# Designing a small binder around a surface methionine

A methionine sits at the centre of this site, a flexible, greasy side chain with charged neighbours on both sides. It lies on a helix of a bacterial dinitrogenase iron-molybdenum cofactor biosynthesis domain-containing protein, the target here. A binder has to satisfy the greasy spot and the charges at once.

Target: MKVAITSKGKTINAEIETRFSRCPFFVIVDTETGDSQAFENPGAPAKDAACMNTVKFLTDRGVKVVITGNVGHNAFVTIQDTPIRIYLGAKGTVRDALEDFEKRKLSRAKEPSVGFMEGLRKK

The binder is a 64-residue miniprotein: a loop at the start, then two helices.

Starting binder: DEEDEDELSPEEQFREFKANFKKELKKFKKMKKEGKAGKADMKFIKLFARVVMKIYRRFMEANA

This is the structural model for those sequences.
Amino acid sequence: MKVAITSKGKTINAEIETRFSRCPFFVIVDTETGDSQAFENPGAPAKDAACMNTVKFLTDRGVKVVITGNVGHNAFVTIQDTPIRIYLGAKGTVRDALEDFEKRKLSRAKEPSVGFMEGLRKK
Amino acid sequence: DEEDEDELSPEEQFREFKANFKKELKKFKKMKKEGKAGKADMKFIKLFARVVMKIYRRFMEANA
Repeated sequence: MKVAITSKGKTINAEIETRFSRCPFFVIVDTETGDSQAFENPGAPAKDAACMNTVKFLTDRGVKVVITGNVGHNAFVTIQDTPIRIYLGAKGTVRDALEDFEKRKLSRAKEPSVGFMEGLRKK
Repeated sequence: DEEDEDELSPEEQFREFKANFKKELKKFKKMKKEGKAGKADMKFIKLFARVVMKIYRRFMEANA
């Protein structure tokens, strides 16, 4: 299966990017072959609703799992309607995050992990 | 290093998602006219529409 990890750089040794929608790169690993490839995230430069562009990109590439630090409300709602599973709490390198995922040390997102805008325009 | 658009109000989220959906729908309709749209493109547009409706409902609940 294909696993996408949010990254600040183009290799498996790059530092994790904790943002999902506007991460600069995805490192996509095929867990069956061990192959990895980095892609620039088309959502990163988006002026608005970046998460829609990001999720479309991942869906088009057959990604089944996303590993990232955090996910926002808009991104969570968007990805929730896809077959993609998103795991949170990644830190260190892309390699570290993949290893933590394989060891079941990361939690699958059930709710947004950022979005402390409580009380702004929502009760 | 935390927010994509997470600080947006439900209303702003709805407007933003609606605008993006309209852009993607326009691209899809053009692809369809040119005979270049496939099942995956249609499936994605349907999913996009569902996401917009979910955000709309949350906006409506926030204003109830």

The methionine is M52 of the target. Close to it in sequence are D48 and A49 in a loop, then N53, K56 and D60 along the helix. A second stretch, from the V71–G72 loop through H73, N74 and T78 to D81, completes the site. The structures are computed, and each verdict on binding is a prediction drawn from a score of the modelled interface, not a measurement.

## Helix 1 by the D48 loop, and the far end of helix 2

Step 1 makes two edits, N20K on helix 1 and I55L on helix 2. The starting design has no reliably modelled position on the target, so what N20 and I55 touch is unknown. With N20K and I55L, the binder appears, in the prediction, to bind the target far more tightly. Both edits are carried forward as the current lead. K20 now forms a salt bridge with the target's D48, hydrogen-bonds to that residue's backbone and to N53, and lies against A49. L55 makes only light contact with H73 and N74. A positive lysine plausibly suits the negative D48, but the edits came together, so the credit stays shared.

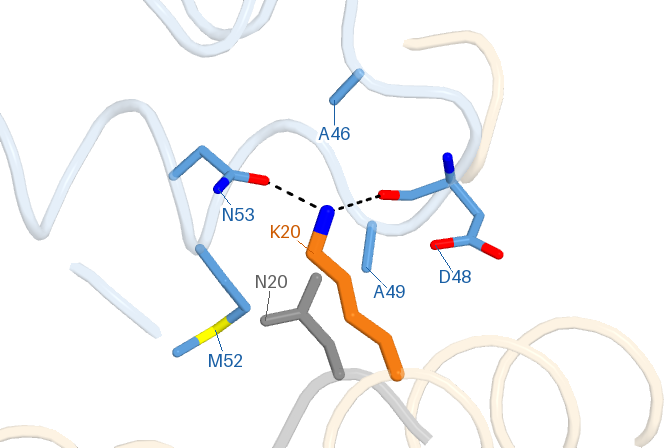
Close-up of N20K, with the old side chain in gray, the new one in orange and the target's A46, D48, A49, M52 and N53 in blue. Only one of the repeated predictions is pictured each time, with dashes for its possible hydrogen bonds; the description keeps to bonds found in a majority of the models.

## The opening loop, and helix 2 over M52

Step 2 edits the binder's opening loop with E2L and L8A. In the lead, E2 lightly touches the target's R19, and L8 has no lasting contact. As far as predicted binding goes, the pair is neutral, and the lead stays as it was. The pose shifts: L2 settles against N70, V71 and G72, A8 still touches nothing steadily, and E5 gains hydrogen bonds to the backbone of H73 and N74. Perhaps the greasy contact with V71 is offset by losing a negative charge near R19.

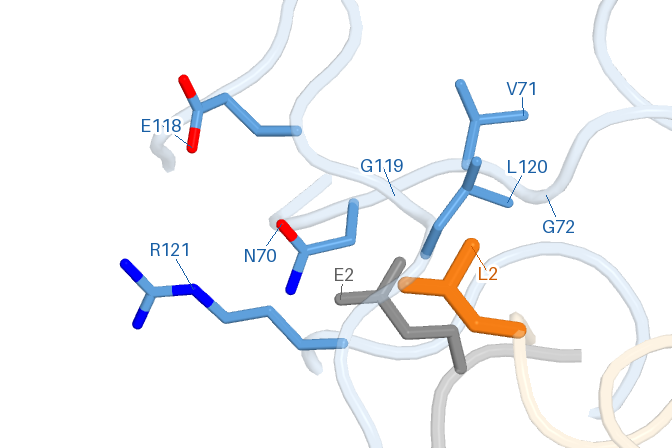
Close-up of E2L, with the target's N70, V71, G72, E118, G119, L120 and R121.

Step 3 pairs E3K in the loop with F44D on helix 2. E3 hydrogen-bonds to the side chain of S21 and to the backbone of F20 and S21, and it also touches G72. F44 lies against M52 and K56. There is reason to expect that E3K and F44D together make binding to the target much weaker, so neither is kept. In the shifted pose K3 has no steady partner. D44 forms a salt bridge with K56 but sits near the like-charged D60 and loses M52. K20 picks up M52 while V51 lets it go. Swapping a greasy ring for a charge beside M52 is a likely problem, though this pair can't show how much each edit matters.

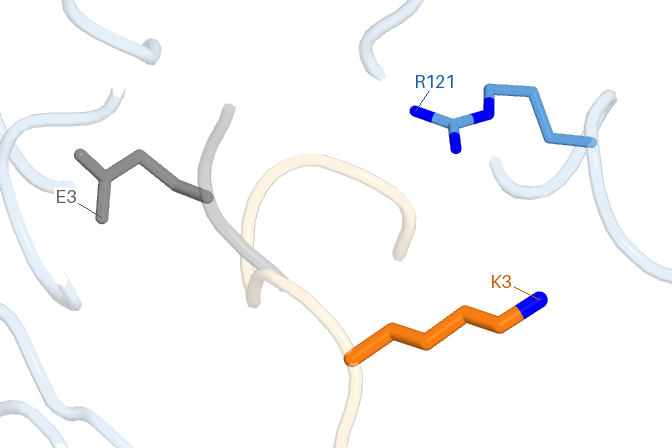
Close-up of E3K, with the old binder laid onto the new pose and the target's R121 drawn.

Step 4 tries F44E alone, again replacing the ring that rests on M52 and K56. With F44E, the binder appears to bind the target less tightly, by the model's estimate, and F44 stays. E44 keeps K56 but not M52. K20 moves onto M52, V51 leaves it, and R58 loses its hydrogen bond to H73. The likely reason is that a charged chain is a poor match for greasy M52, even with a lysine close by.

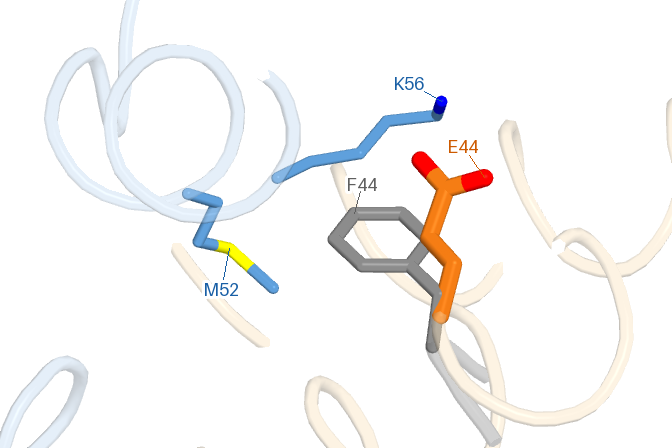
Close-up of F44E, with the target's M52 and K56.

Step 5 swaps two acids for their neutral look-alikes, E3Q and E16Q. E3 has the S21 and F20 hydrogen bonds described above. E16, on helix 1, touches D48 and hydrogen-bonds to the backbone of A49. As far as binding the target goes, the pair is predicted to be neutral, and the lead is unchanged. Q3 loses its steady contacts, and Q16 keeps D48 but not the bond to A49. Removing a negative charge next to D48 may make up for some of that loss.

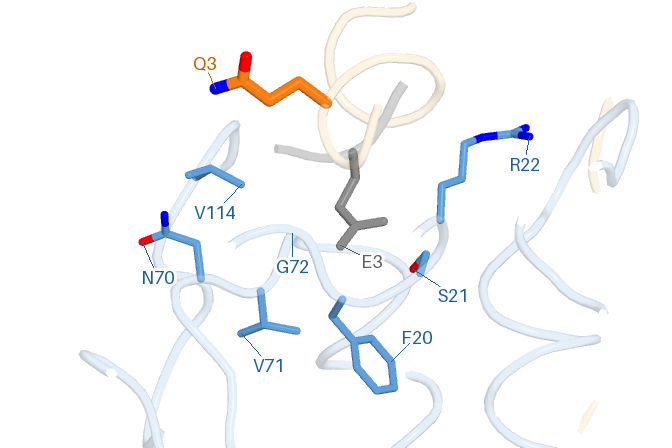
Close-up of E3Q, with the target's F20, S21, R22, N70, V71, G72 and V114.

Step 6 isolates the loop position with E3S, which puts the same F20, S21 and G72 contacts at stake. There is reason to expect that E3S makes binding neither stronger nor weaker, according to the model; E3 stays in the lead. S3 reaches nothing steadily. The hydrogen bonds of E3 look good in the model, yet losing them seems to cost little, perhaps because such polar contacts also give up water.

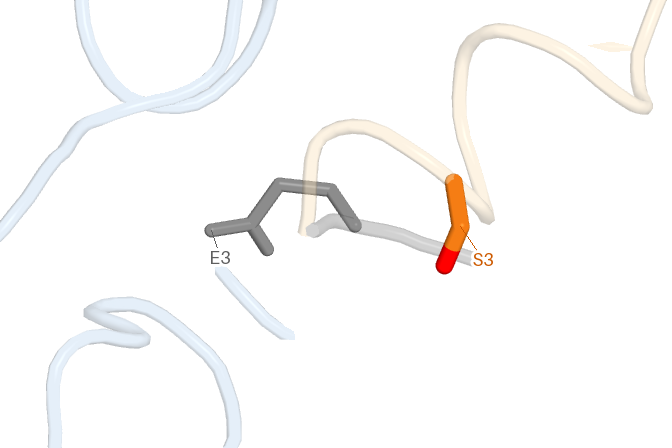
Close-up of E3S, with the old binder laid onto the new pose and no target residue close enough to be drawn.

## The aromatic side chains facing M52

Step 7 is F17M on helix 1. F17 is in the thick of the site, against the target's A49, C51, M52 and N74. With F17M, the binder appears to bind the target less tightly in the prediction, and F17 is retained. M17 still meets A49, M52 and N74 but loses C51. The pose shifts, and E3 now rests on R19. A slim, flexible chain probably fills this spot less well than a broad aromatic ring.

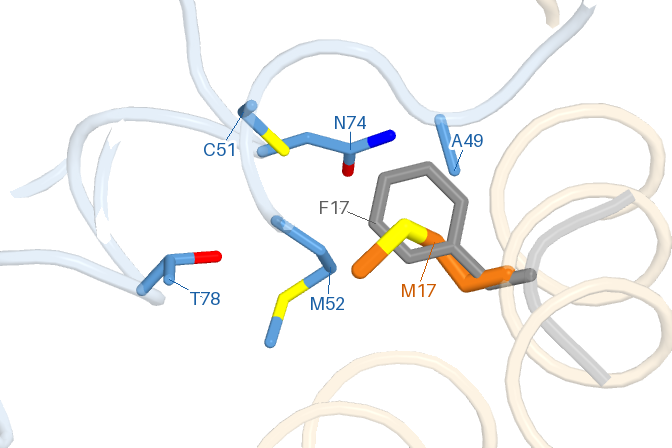
Close-up of F17M, with the target's A49, C51, M52, N74 and T78.

Step 8 is F48W on helix 2, where F48 touches M52. As far as modelled binding goes, F48W is neutral, and F48 remains. W48 also touches M52. Elsewhere R50 gains D81 and K20 loses A49. Both side chains are large and aromatic, which may be why the swap changes so little.

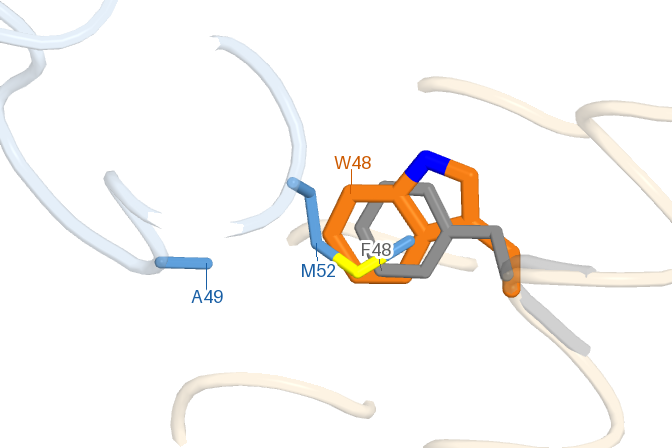
Close-up of F48W, with the target's A49 and M52.

## Loop against loop, and the D81 side of helix 2

Step 9 reverses a charge with D6R. D6 touches the target's G72 and H73 and hydrogen-bonds to the backbone of H73 and N74. There is reason to expect that D6R leaves binding neither stronger nor weaker, as predicted, and the lead keeps D6. R6 finds no steady contact, but in the shifted pose E2 reaches V71, while E5 touches G72 and hydrogen-bonds to the backbone of H73. The neighbouring acids may be standing in for D6.

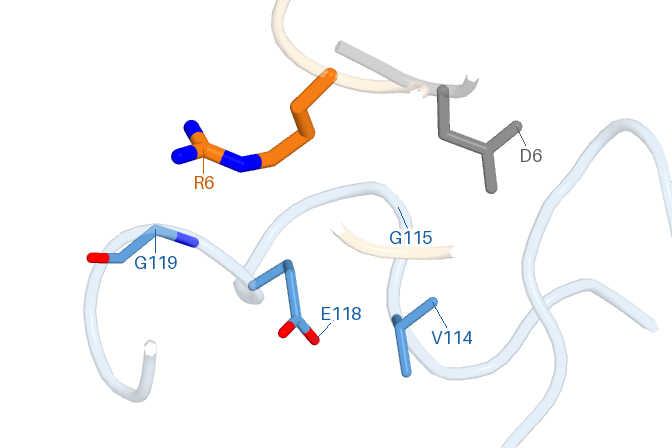
Close-up of D6R, with the old binder laid onto the new pose and the target's V114, G115, E118 and G119.

Step 10 combines E3F with E16Q. The old contacts are those of step 5: E3 with F20, S21 and G72, and E16 with D48 and A49. With E3F and E16Q, the binder appears to bind the target just as tightly, on the model's reckoning, and neither edit is adopted. F3 has no steady contact. Q16 trades its bond to A49 for a hydrogen bond to D48. A large greasy ring at position 3 seems to find no greasy partner.

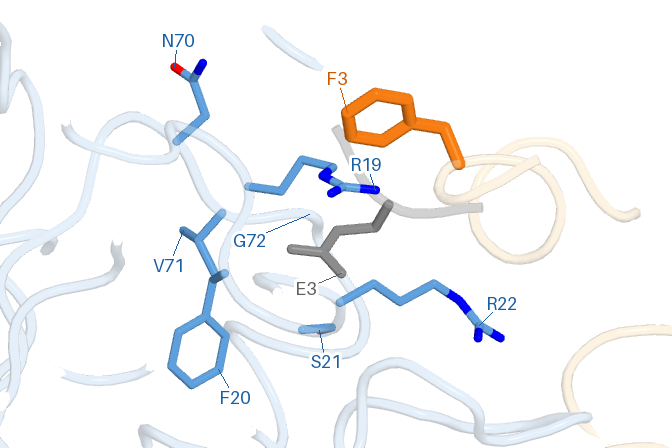
Close-up of E3F, with the target's R19, F20, S21, R22, N70, V71 and G72.

Step 11 is L47F on helix 2, where L47 lies against M52, D81 and T82. As far as binding the target goes, L47F is predicted to be detrimental, and L47 stays. Yet F47 keeps all three contacts and adds V55 and T78, and Q13 gains N74. The contacts don't explain this result; perhaps the larger ring is simply a tight fit.

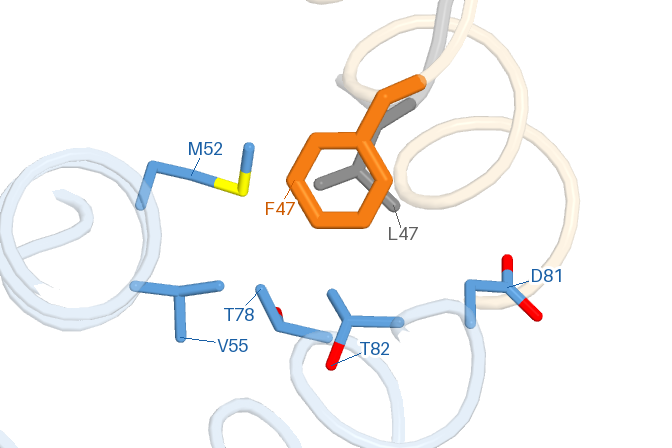
Close-up of L47F, with the target's M52, V55, T78, D81 and T82.

Step 12 shortens an acid with E2D, where E2 has only its light touch on R19. There is reason to expect that E2D makes binding neither stronger nor weaker, in the model's view, and the lead holds. After a shift in pose, D2 hydrogen-bonds to the backbone of F20 and G72 and touches V71. The negative charge is kept, which may be why little changes.

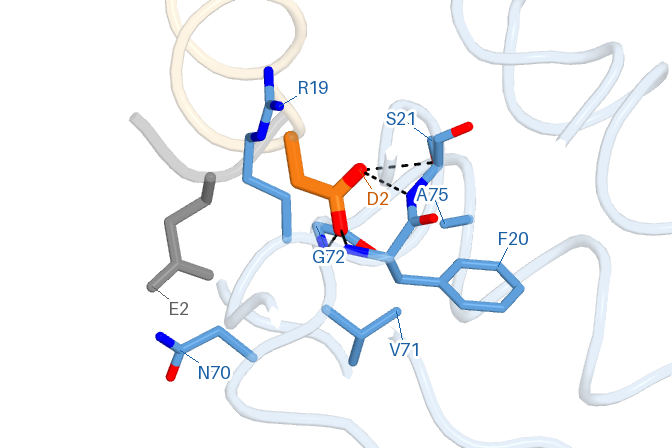
Close-up of E2D, with the target's R19, F20, S21, N70, V71, G72 and A75.

Step 13 makes two loop edits, E2S and E3N. E2 brings the light R19 contact, E3 the hydrogen bonds to F20 and S21. With both edits, the binder appears to bind the target just as tightly in the prediction, and the lead is again unchanged. The pose shifts, and neither S2 nor N3 has a steady contact. Two negative charges are gone at little predicted cost, so they are probably not holding the complex together.

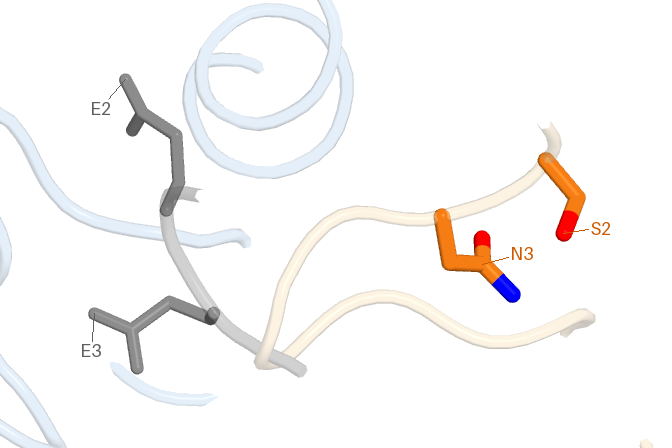
Close-up of E3N and E2S, with the old binder laid onto the new pose and no target residue close enough to be drawn.

## Helix 1 at N74, and back around the site

Step 14 is Q13S on helix 1, where Q13 hydrogen-bonds to the target's N74. As far as predicted binding goes, Q13S is beneficial, and it joins N20K and I55L in the current lead. S13 makes the same hydrogen bond to N74, so the contacts don't account for the gain. A smaller side chain may allow a neater fit here.

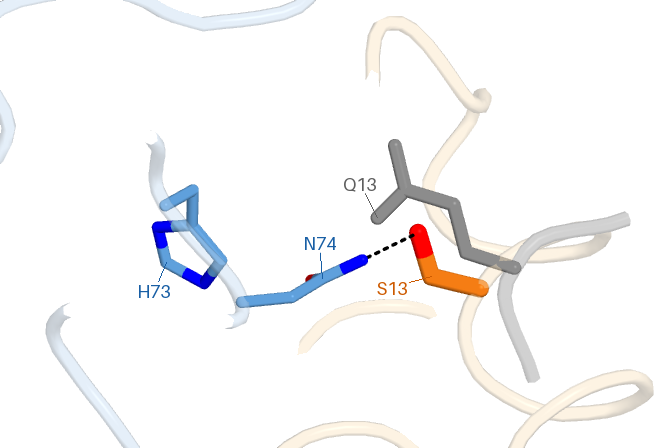
Close-up of Q13S, with the target's H73 and N74.

Step 15 puts E2D into this new lead, in which E2 has no steady contact. There is reason to expect that E2D makes binding neither stronger nor weaker, by computation, and E2 stays. D2 lightly touches R19, and K20 gains a salt bridge with D48. One acid has replaced another at the edge of the site, so a small effect is plausible.

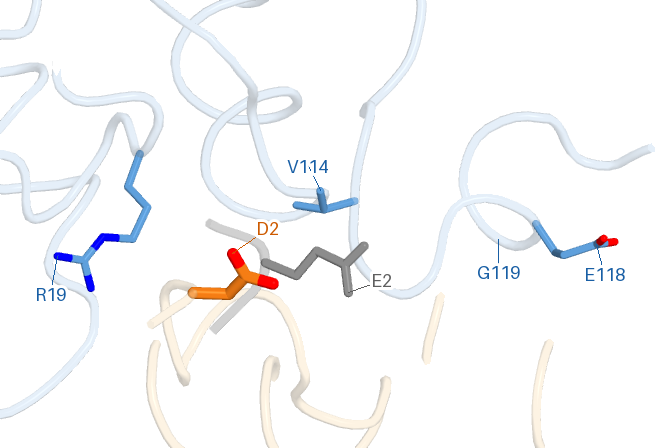
Close-up of E2D, with the target's R19, V114, E118 and G119.

Step 16 edits both helices with K20I and F48R. K20 hydrogen-bonds to N53 and to the backbone of D48 and A49, while F48 touches M52. With K20I and F48R, the binder appears to bind the target far less tightly, as modelled, and both are dropped. I20 retains only D48, and R48 still touches M52. E5 gains a hydrogen bond to S21, and L55 loses N74. Isoleucine has neither the charge nor the hydrogen-bonding group of lysine, a likely part of the loss, but F48R may share the blame.

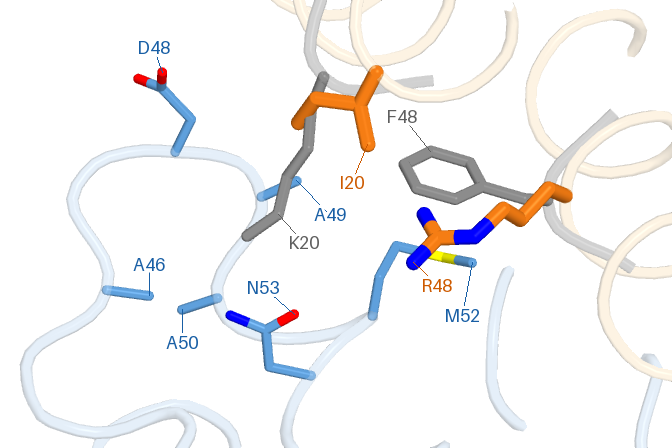
Close-up of K20I and F48R, with the target's A46, D48, A49, A50, M52 and N53.

Step 17 returns to helix 2 with F44Y; F44 rests on M52 and K56. As far as binding the target goes, F44Y is predicted to be beneficial, and it becomes part of the lead. Y44 keeps both contacts, and K20 gains a salt bridge with D48. Tyrosine retains the ring for M52 and adds a polar hydroxyl, which may suit this mixed greasy and charged surface.

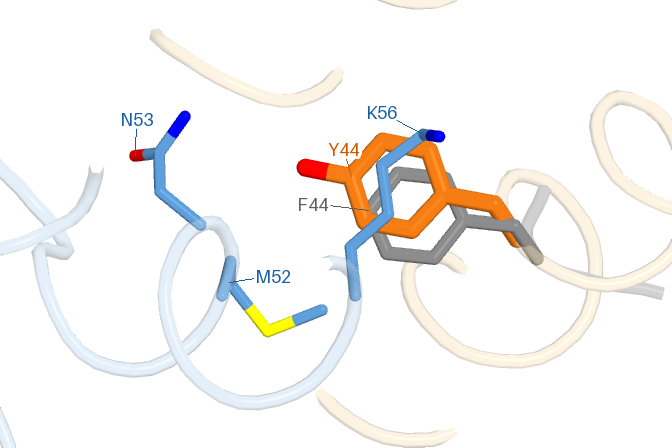
Close-up of F44Y, with the target's M52, N53 and K56.

The best design overall is this last lead, carrying N20K, I55L, Q13S and F44Y. Its predicted binding is far stronger than the starting design's.

Final binder: DEEDEDELSPEESFREFKAKFKKELKKFKKMKKEGKAGKADMKYIKLFARVVMKLYRRFMEANA

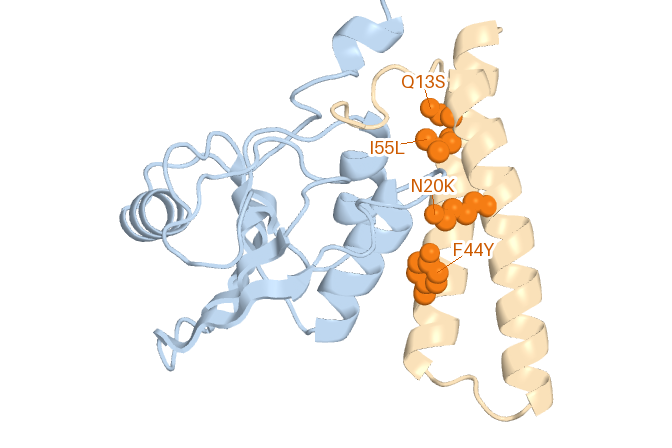
The whole final complex, with the target in pale blue, the binder in pale orange and the side chains that differ from the start as orange spheres.

## What this target wants from a binder

The predictions favor a greasy, largely aromatic cluster over M52. Position 44 wants a ring: tyrosine does better than phenylalanine, and glutamate does worse. Position 17 prefers phenylalanine to methionine. Position 48 accepts phenylalanine or tryptophan. Position 47 prefers leucine to the bulkier phenylalanine, so more contact is not always better.

Beside that cluster, the predictions favor a lysine at position 20 to meet D48, A49 and N53. The support is strong but indirect, since both tests of that position came with a second edit. Leucine at 55 has been seen only alongside N20K, so its own worth is open. At position 13, a small serine facing N74 is favored over glutamine.

The opening loop is forgiving. Positions 2, 3 and 6 take varied side chains with little predicted change; E3K is the one doubtful case, because it was tried only with F44D. Glutamine at 16 also looks tolerable, though only in pairs with edits at position 3. In the final model D1 forms a salt bridge with R22, and R50 and K54 do so with D81, but no edit tests these.

What to avoid, on these predictions, is an acid over M52 at position 44, a thinner side chain at 17, extra bulk at 47, and the combined loss of K20 and F48.